# Designing an antibody Fv against cystatin-B

The target is cystatin-B from Clupeocephala, a member of the cystatin family of cysteine protease inhibitors. Its site combines a helix face, a few strand residues and an adjoining loop.

Target sequence: MLCGGTSQAKEADQEIQQLCDSMKPHAEQKAGKTYDVFTARSYKTQVVAGTNYFIKVHVGGDDHVHLRVHKQLPCNGGETSLSAMQQSKTHHDPIEFF

Starting Fv: VH: QVQLVQSGAEVKKPGASVKVSCKASGYTYTDLDISWVRQAPGQGLEWMGVIYLGTYTVYAQKLQGRVTMTTDTSTSTAYMELRSLRSDDTAVYYCAREFIINLLVWGQGTTVTVSS VL: DIQMTQSPSSLSASVGDRVTITCRASEDISYHASWYQQKPGKAPKLLIYAASHLQTGVPSRFSGSGSGTDFTLTISSLQPEDFATYYCQQFYKHTTFGQGTKLEIK

Computed backbone of the complex, before any changes:
Amino acid sequence: MLCGGTSQAKEADQEIQQLCDSMKPHAEQKAGKTYDVFTARSYKTQVVAGTNYFIKVHVGGDDHVHLRVHKQLPCNGGETSLSAMQQSKTHHDPIEFF
Amino acid sequence: QVQLVQSGAEVKKPGASVKVSCKASGYTYTDLDISWVRQAPGQGLEWMGVIYLGTYTVYAQKLQGRVTMTTDTSTSTAYMELRSLRSDDTAVYYCAREFIINLLVWGQGTTVTVSS
Amino acid sequence: DIQMTQSPSSLSASVGDRVTITCRASEDISYHASWYQQKPGKAPKLLIYAASHLQTGVPSRFSGSGSGTDFTLTISSLQPEDFATYYCQQFYKHTTFGQGTKLEIK
């Protein structure tokens, strides 16, 4: 179950928004632009050697990005990183594994 | 809203053990990842360790061998046990829920006094 | 372990002053610094997360900046209720706190 699978999508909460805020500078660097709106909407999780968070983030209008954020297990240091990003998503685009 | 409620103050003699509880109220369906932080009188905050995924632990090197952190998921309670107490273990002991990148929710603190 | 070195250890200031507290990490921690306020007898309260983001409910006179190794907490116009001890924290690898800065209001 936990190896390689994703969970059902959940609505973003305060914890997920704060995670997105910490990743915002990295997302802006990957996109080559700044975001005035960076609001987490929903996410899925995938438990591996740590946790992958696949987050739908509203960035203005109907424009969304999907972030893959990896949180290491504490025993491995607990680092958080933006490992991948998909741009040009809409609110209708489902969160999928990438 | 999640709250962390800790057990009451303890007075112990050197060489004894103390076990502090930290109960999550209003928390029903996410795993508790709990950090423990202590603060000696007049001193700063000292991270003691974390228990995550209900069973796995990472302890501060200074405390390795003397501390045990556990959870009881049926009661939504985390525990920290410190053994072989010394007078310099006198402190306020806090539990704090680890959010992904911070310690947002803290218990009220438990005063442990170690004196002969 | 990553060390967080806070400066100054204490300071006195008047209501209305601009106050700056700094924190230096022993290695690059990106944006993974937080700031806490602690009043006597109370648990720490999160003020700033991800270096510069204001926690909900915290007055806008508080701000944070920095990345990498150097971080700053600023109070733009000091108020009487800001008397407290302030801690920086890294959350990049486990957790390490700075030693604290005691802010006394003149």

Numbering is sequential along each chain. Binder residues carry VH or VL, and unprefixed residues are the target's. Every structure and binding outcome here is predicted, not measured.

At the start, CDR-H3 meets the helix at E15, Q18 and L19, while CDR-L1 and CDR-L2 follow it from Q18 to H26. CDR-H2 and CDR-L3 address the loop from L73 to E79. Each mutant is compared with the working design, the best so far.

## 1. CDR-L1 and CDR-L3

In the VL H32→I, VL K93→R and VL H94→G mutant, predicted recognition of the target about equals that of the starting design, which is retained. VL I32 rests against T80, which histidine only grazed. VL R93 preserves the E79 salt bridge and adds contact with G77, but VL G94 loses the backbone hydrogen bond to G77. Gains and losses may cancel.

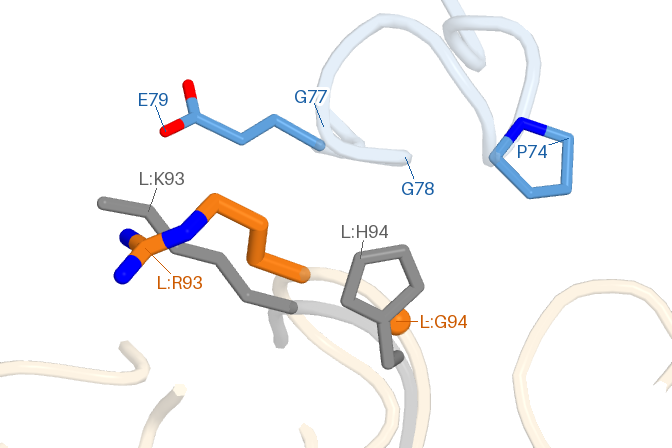
VL K93→R and VL H94→G near P74, G77, G78 and E79, with old side chains gray, new ones orange and target residues blue. These views use one predicted model apiece and draw its polar contacts as dashes; the discussion ignores those that don't recur across predictions.

## 2. CDR-H3 and CDR-L1

With VH I101→M and VL S30→P, predicted affinity decreases, and the edits are dropped. VH I101 lay against Q18 and L19, and VL S30 hydrogen-bonded to H26. Methionine is more flexible and proline lacks serine's hydroxyl, but the mutant cannot be placed reliably, so either explanation is conjecture.

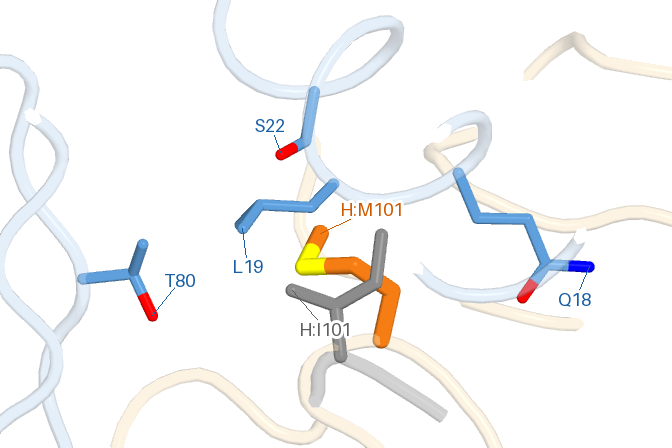
VH I101→M near Q18, L19, S22 and T80.

## 3. CDR-H3 and CDR-L1

After VH F99→H, VH I101→F and VL Y31→V, the binder is predicted to hold the target more loosely, so the working design stays. The original side chains covered E15, Q18, L19 and P25 along the helix. Changing their shapes together may spoil that fit, although the new arrangement is too uncertain to tell.

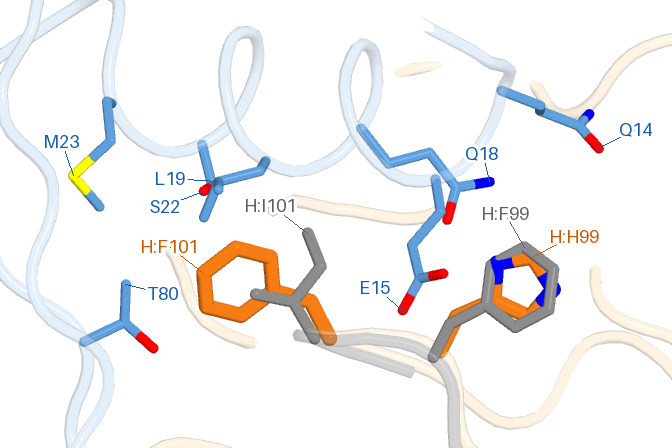
VH I101→F and VH F99→H near Q14, E15, Q18, L19, S22, M23 and T80.

## 4. CDR-H2 and CDR-L3

With VH V50→T, VH V58→A and VL F91→Y in place, modelled engagement is worse, and none is kept. Both valines touched P74, with VH V58 also reaching C75, while VL F91 only brushed K71. No dependable model emerges. A polar threonine may suit the nonpolar proline ring poorly.

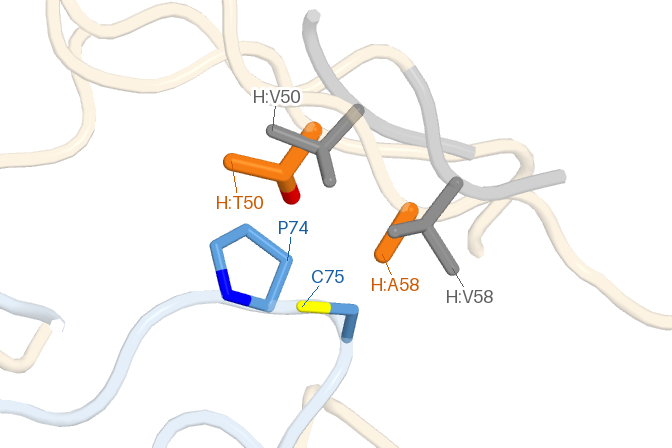
VH V58→A and VH V50→T beside P74 and C75.

## 5. CDR-H2, CDR-L1 and CDR-L3

In the VH T55→G, VL S30→D and VL K93→R mutant, predicted recognition improves, making this the working design. VL D30 keeps the hydrogen bond to H26 and now also lies against it, a sensible pairing of carboxylate and imidazole. VL R93 bridges to E79 and touches G77. VH position 55 has no stable contact either way, and CDR-H2 loses some packing around P74. The credit cannot be divided.

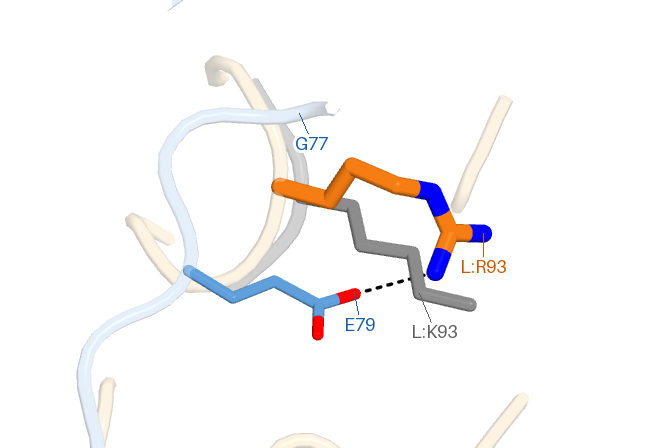
VL K93→R beside G77 and E79.

## 6. CDR-L1 and CDR-L2

With VL H32→I and VL H53→Y, predicted affinity increases, and both edits are carried forward. VL I32 gives up a hydrogen bond that histidine makes to T80 in the previous working design. VL Y53 takes over the packing against D21. Elsewhere, VL Y92 gains a hydrogen bond to E79 and VH I101 loses L19. These exchanges do not clearly explain the gain.

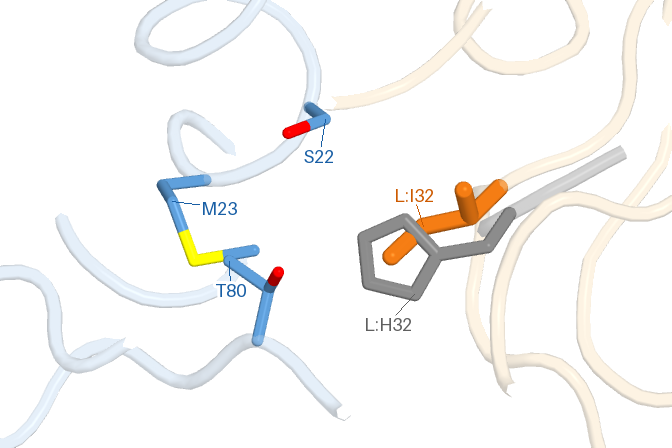
VL H32→I near S22, M23 and T80.

## 7. The three VL loops

After VL I32→V, VL A50→S and VL R93→L, the predicted hold is far looser, and the mutant is discarded. Previously, VL I32 skimmed T80, VL A50 sat against S22 and VL R93 paired with E79. Leucine cannot form that salt bridge, a plausible cost, but there is no trustworthy structure to confirm it.

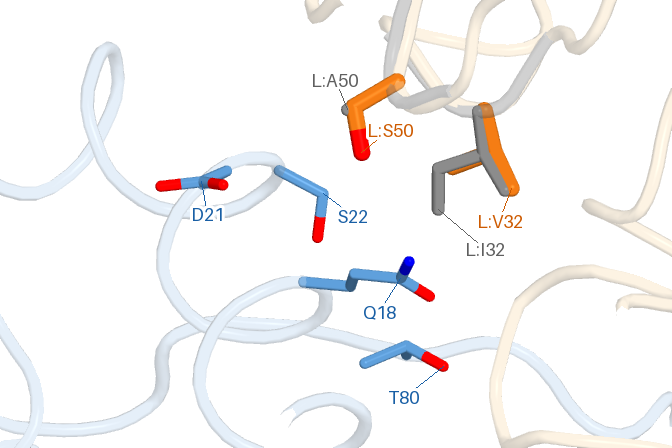
VL A50→S and VL I32→V near Q18, D21, S22 and T80.

## 8. CDR-H2, CDR-H3 and CDR-L3

With VH V58→A, VH F99→L and VL F91→M in place, modelled engagement is better, and this becomes the working design. VH L99 covers E15, so that contact needs no aromatic ring. VH A58 settles against P74, which valine was by now only grazing, and VL M91 makes no lasting contact. VH Y52 gains a hydrogen bond to K71, and VH Y56 reaches L73. The smaller alanine may let CDR-H2 seat better, although it did not rescue mutant 4.

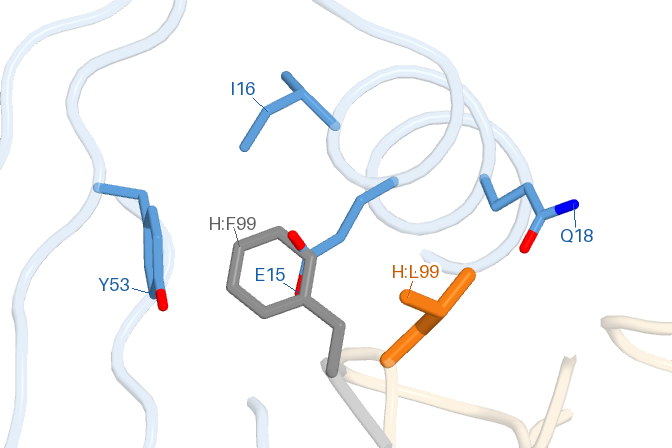
VH F99→L near E15, I16, Q18 and Y53.

## 9. The three VL loops

In the VL A33→L, VL Y53→N and VL H94→G mutant, predicted recognition is poorer, so the working design stands. VL N53 still meets D21, and VL position 33 stays out of steady contact. VL G94 loses histidine's hydrogen bonds to the P74 and G77 backbones, and the recent CDR-H2 contacts with K71 and L73 vanish. Flexible glycine may anchor the loop less well, a cost perhaps offset in mutant 1.

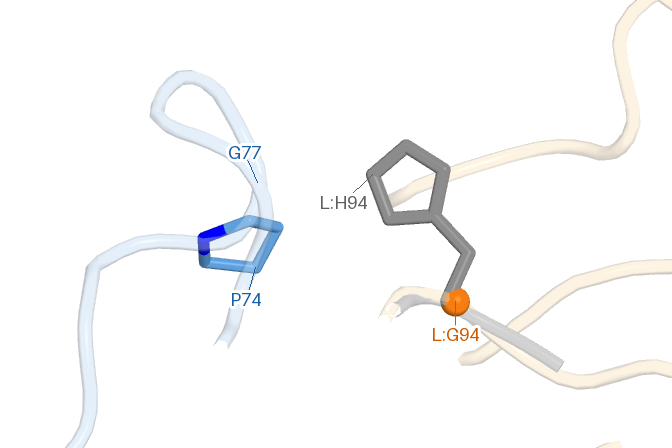
VL H94→G beside P74 and G77.

## 10. CDR-H2, CDR-L2 and CDR-L3

With VH Y52→D, VL Y53→F and VL H94→G, predicted affinity decreases, and the edits are set aside. VL F53 keeps D21 and adds K24. However, VH D52 loses tyrosine's contacts with K71 and P74, VL G94 again gives up its hydrogen bonds, and VH Y56 and VH A58 lose contacts with the loop. Both chains appear to loosen around it together.

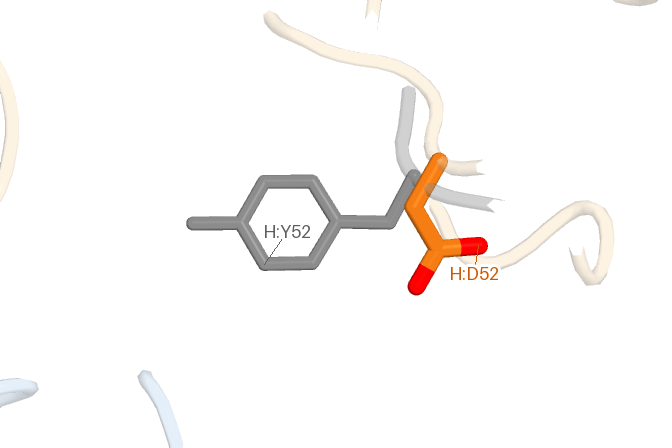
VH Y52→D, with the old binder overlaid on the new pose and no target residue near enough to draw.

## 11. CDR-H1, CDR-H2 and CDR-L1

After VH T30→S, VH Y52→D and VL A33→L, the binder is predicted to hold more tightly, and all three edits join the working design. VH D52 gives up K71 but this time touches P74, and VH V50 regains contact with that proline. The other edited positions make no steady contact. VH D52 and VL L33 each appeared in a weaker mutant containing VL G94, which suggests that their value depends on context, perhaps on keeping VL H94.

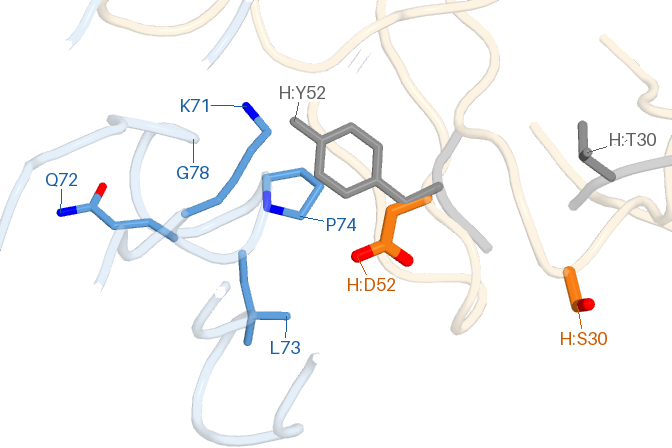
VH Y52→D and VH T30→S, with K71, Q72, L73, P74 and G78.

## 12. CDR-H2, CDR-L2 and CDR-L3

With VH T57→W, VL T56→R and VL Y92→F in place, modelled engagement is far worse, and none is adopted. Like the threonines before them, VH W57 only brushes P74 and C75, and VL R56 only brushes Q14. VL F92 still lies against E79. These nearly unchanged contacts leave the large drop unexplained.

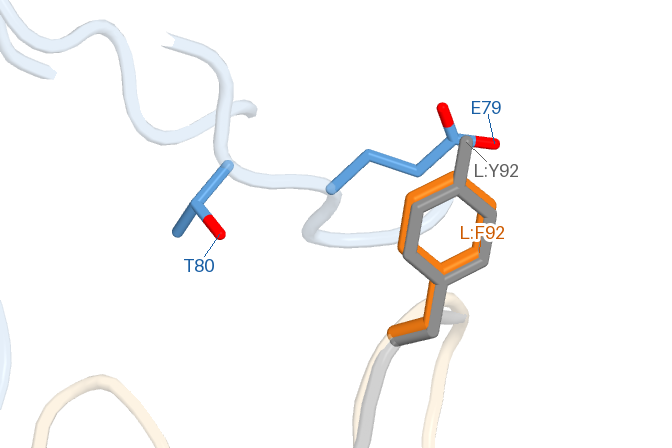
VL Y92→F beside E79 and T80.

## 13. CDR-H2 and CDR-L3

In the VH A58→W and VL H94→Q mutant, predicted recognition is poorer, and the working design is unchanged. VH W58 spans P74 and C75, but VH V50 and VH D52 lose P74, and VH Y56 loses L73. VL Q94, although polar, does not reproduce histidine's hydrogen bonds. The bulky indole may push its neighbours away, or the loop may be missing its histidine anchor.

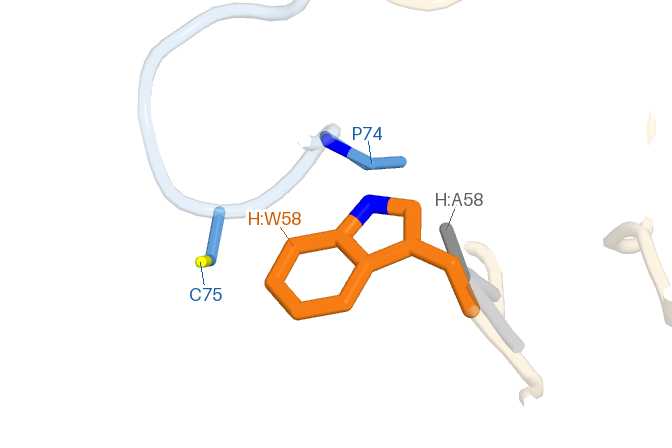
VH A58→W beside P74 and C75, with the old binder overlaid on the new pose.

## 14. CDR-H2 and the VL framework

With VH V50→T and VL Y49→T, predicted affinity decreases sharply, and both edits are dropped. VH T50 loses P74, consistent with the suspicion raised by mutant 4. VL T49 still touches Q18 but loses tyrosine's packing and hydrogen bond with D21, probably because it is too short. VL A50 picks up contact with D21, apparently without compensating.

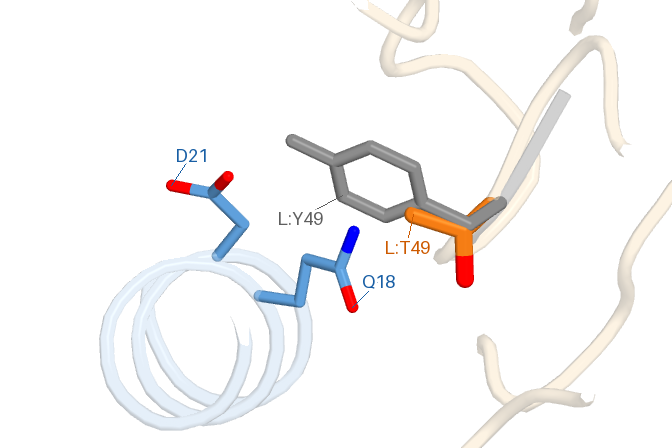
VL Y49→T beside Q18 and D21.

## 15. CDR-H2, CDR-H3 and CDR-L1

After VH V50→L, VH L104→T and VL D30→A, the predicted hold is far looser, so the working design stays. VH L50 maintains the P74 contact. VH T104 loses a faint touch on Q14, and VL Q55 loses its hydrogen bond there. VL A30 cannot hydrogen-bond to H26 through its side chain. Weakening both ends of the helix may explain the decline.

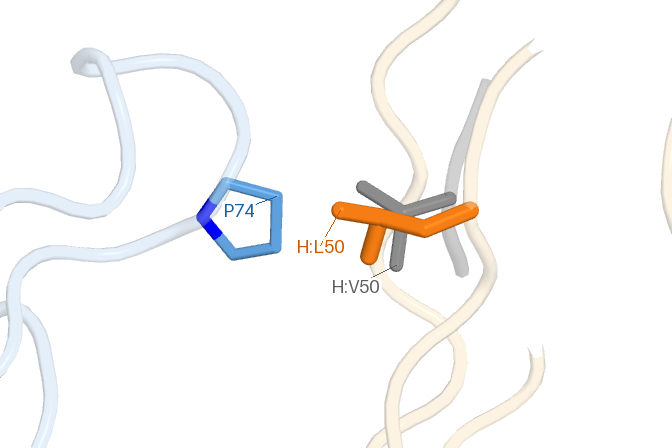
VH V50→L beside P74.

## 16. CDR-H2 and CDR-L3

With VH Y56→D, VL Y92→E and VL R93→W in place, modelled engagement is worse, and the mutant is not kept. VH D56 retains L73 and P74 and adds a hydrogen bond to the C75 backbone. But VL W93 trades the E79 salt bridge for packing against N76 and G77, while VL E92 puts a negative charge beside E79. The electrostatic cost probably outweighs the new bond.

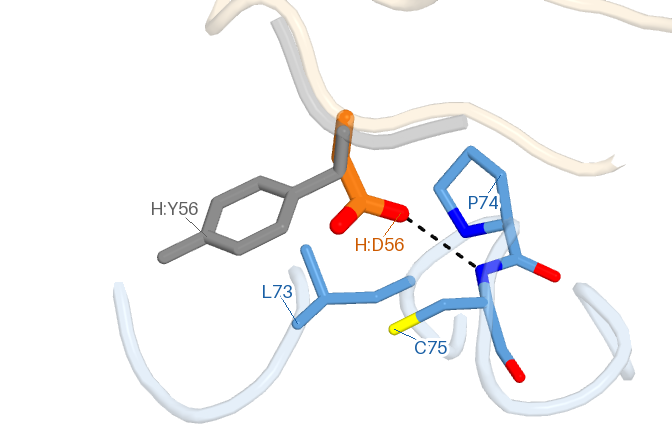
VH Y56→D beside L73, P74 and C75.

## What the target wants

The best design overall is mutant 11, which accumulates the edits of mutants 5, 6, 8 and 11. It is predicted to bind far better than the starting Fv, with a confidently modelled interface.

Final Fv: VH: QVQLVQSGAEVKKPGASVKVSCKASGYTYSDLDISWVRQAPGQGLEWMGVIDLGGYTAYAQKLQGRVTMTTDTSTSTAYMELRSLRSDDTAVYYCARELIINLLVWGQGTTVTVSS VL: DIQMTQSPSSLSASVGDRVTITCRASEDIDYILSWYQQKPGKAPKLLIYAASYLQTGVPSRFSGSGSGTDFTLTISSLQPEDFATYYCQQMYRHTTFGQGTKLEIK

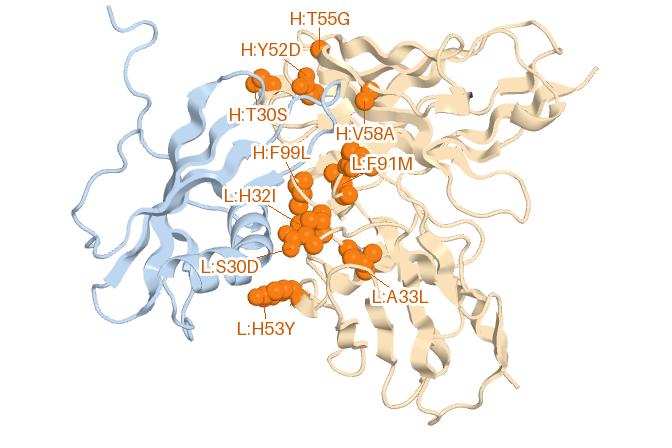
The final complex, with the target pale blue, the binder pale orange and side chains changed from the start as orange spheres.

Along the helix, the predictions favor aliphatic packing from VH L99, VH I100 and VH I101, with VH I100 also reaching the target's Y53 and K71. Polar partners complete this face: VH N102 and VL Q55 for Q18, VL Y49 for D21, and VL D30 for H26. VL Y31 covers P25, VL A50 meets S22 and VL Y53 lies against D21.

At the loop, they favor compact side chains around P74 (VH V50, VH D52 and VH A58), with VH Y56 reaching L73. They also favor histidine at VL 94 to hydrogen-bond with the loop backbone, and a positive residue at VL 93 for E79.

Predicted losses argue against removing that charge, placing an acid near E79, shortening VL Y49, or replacing VH V50, VH I101 or VL H94 with the residues tried. Because every mutant combines edits, these preferences are inferences about positions working together.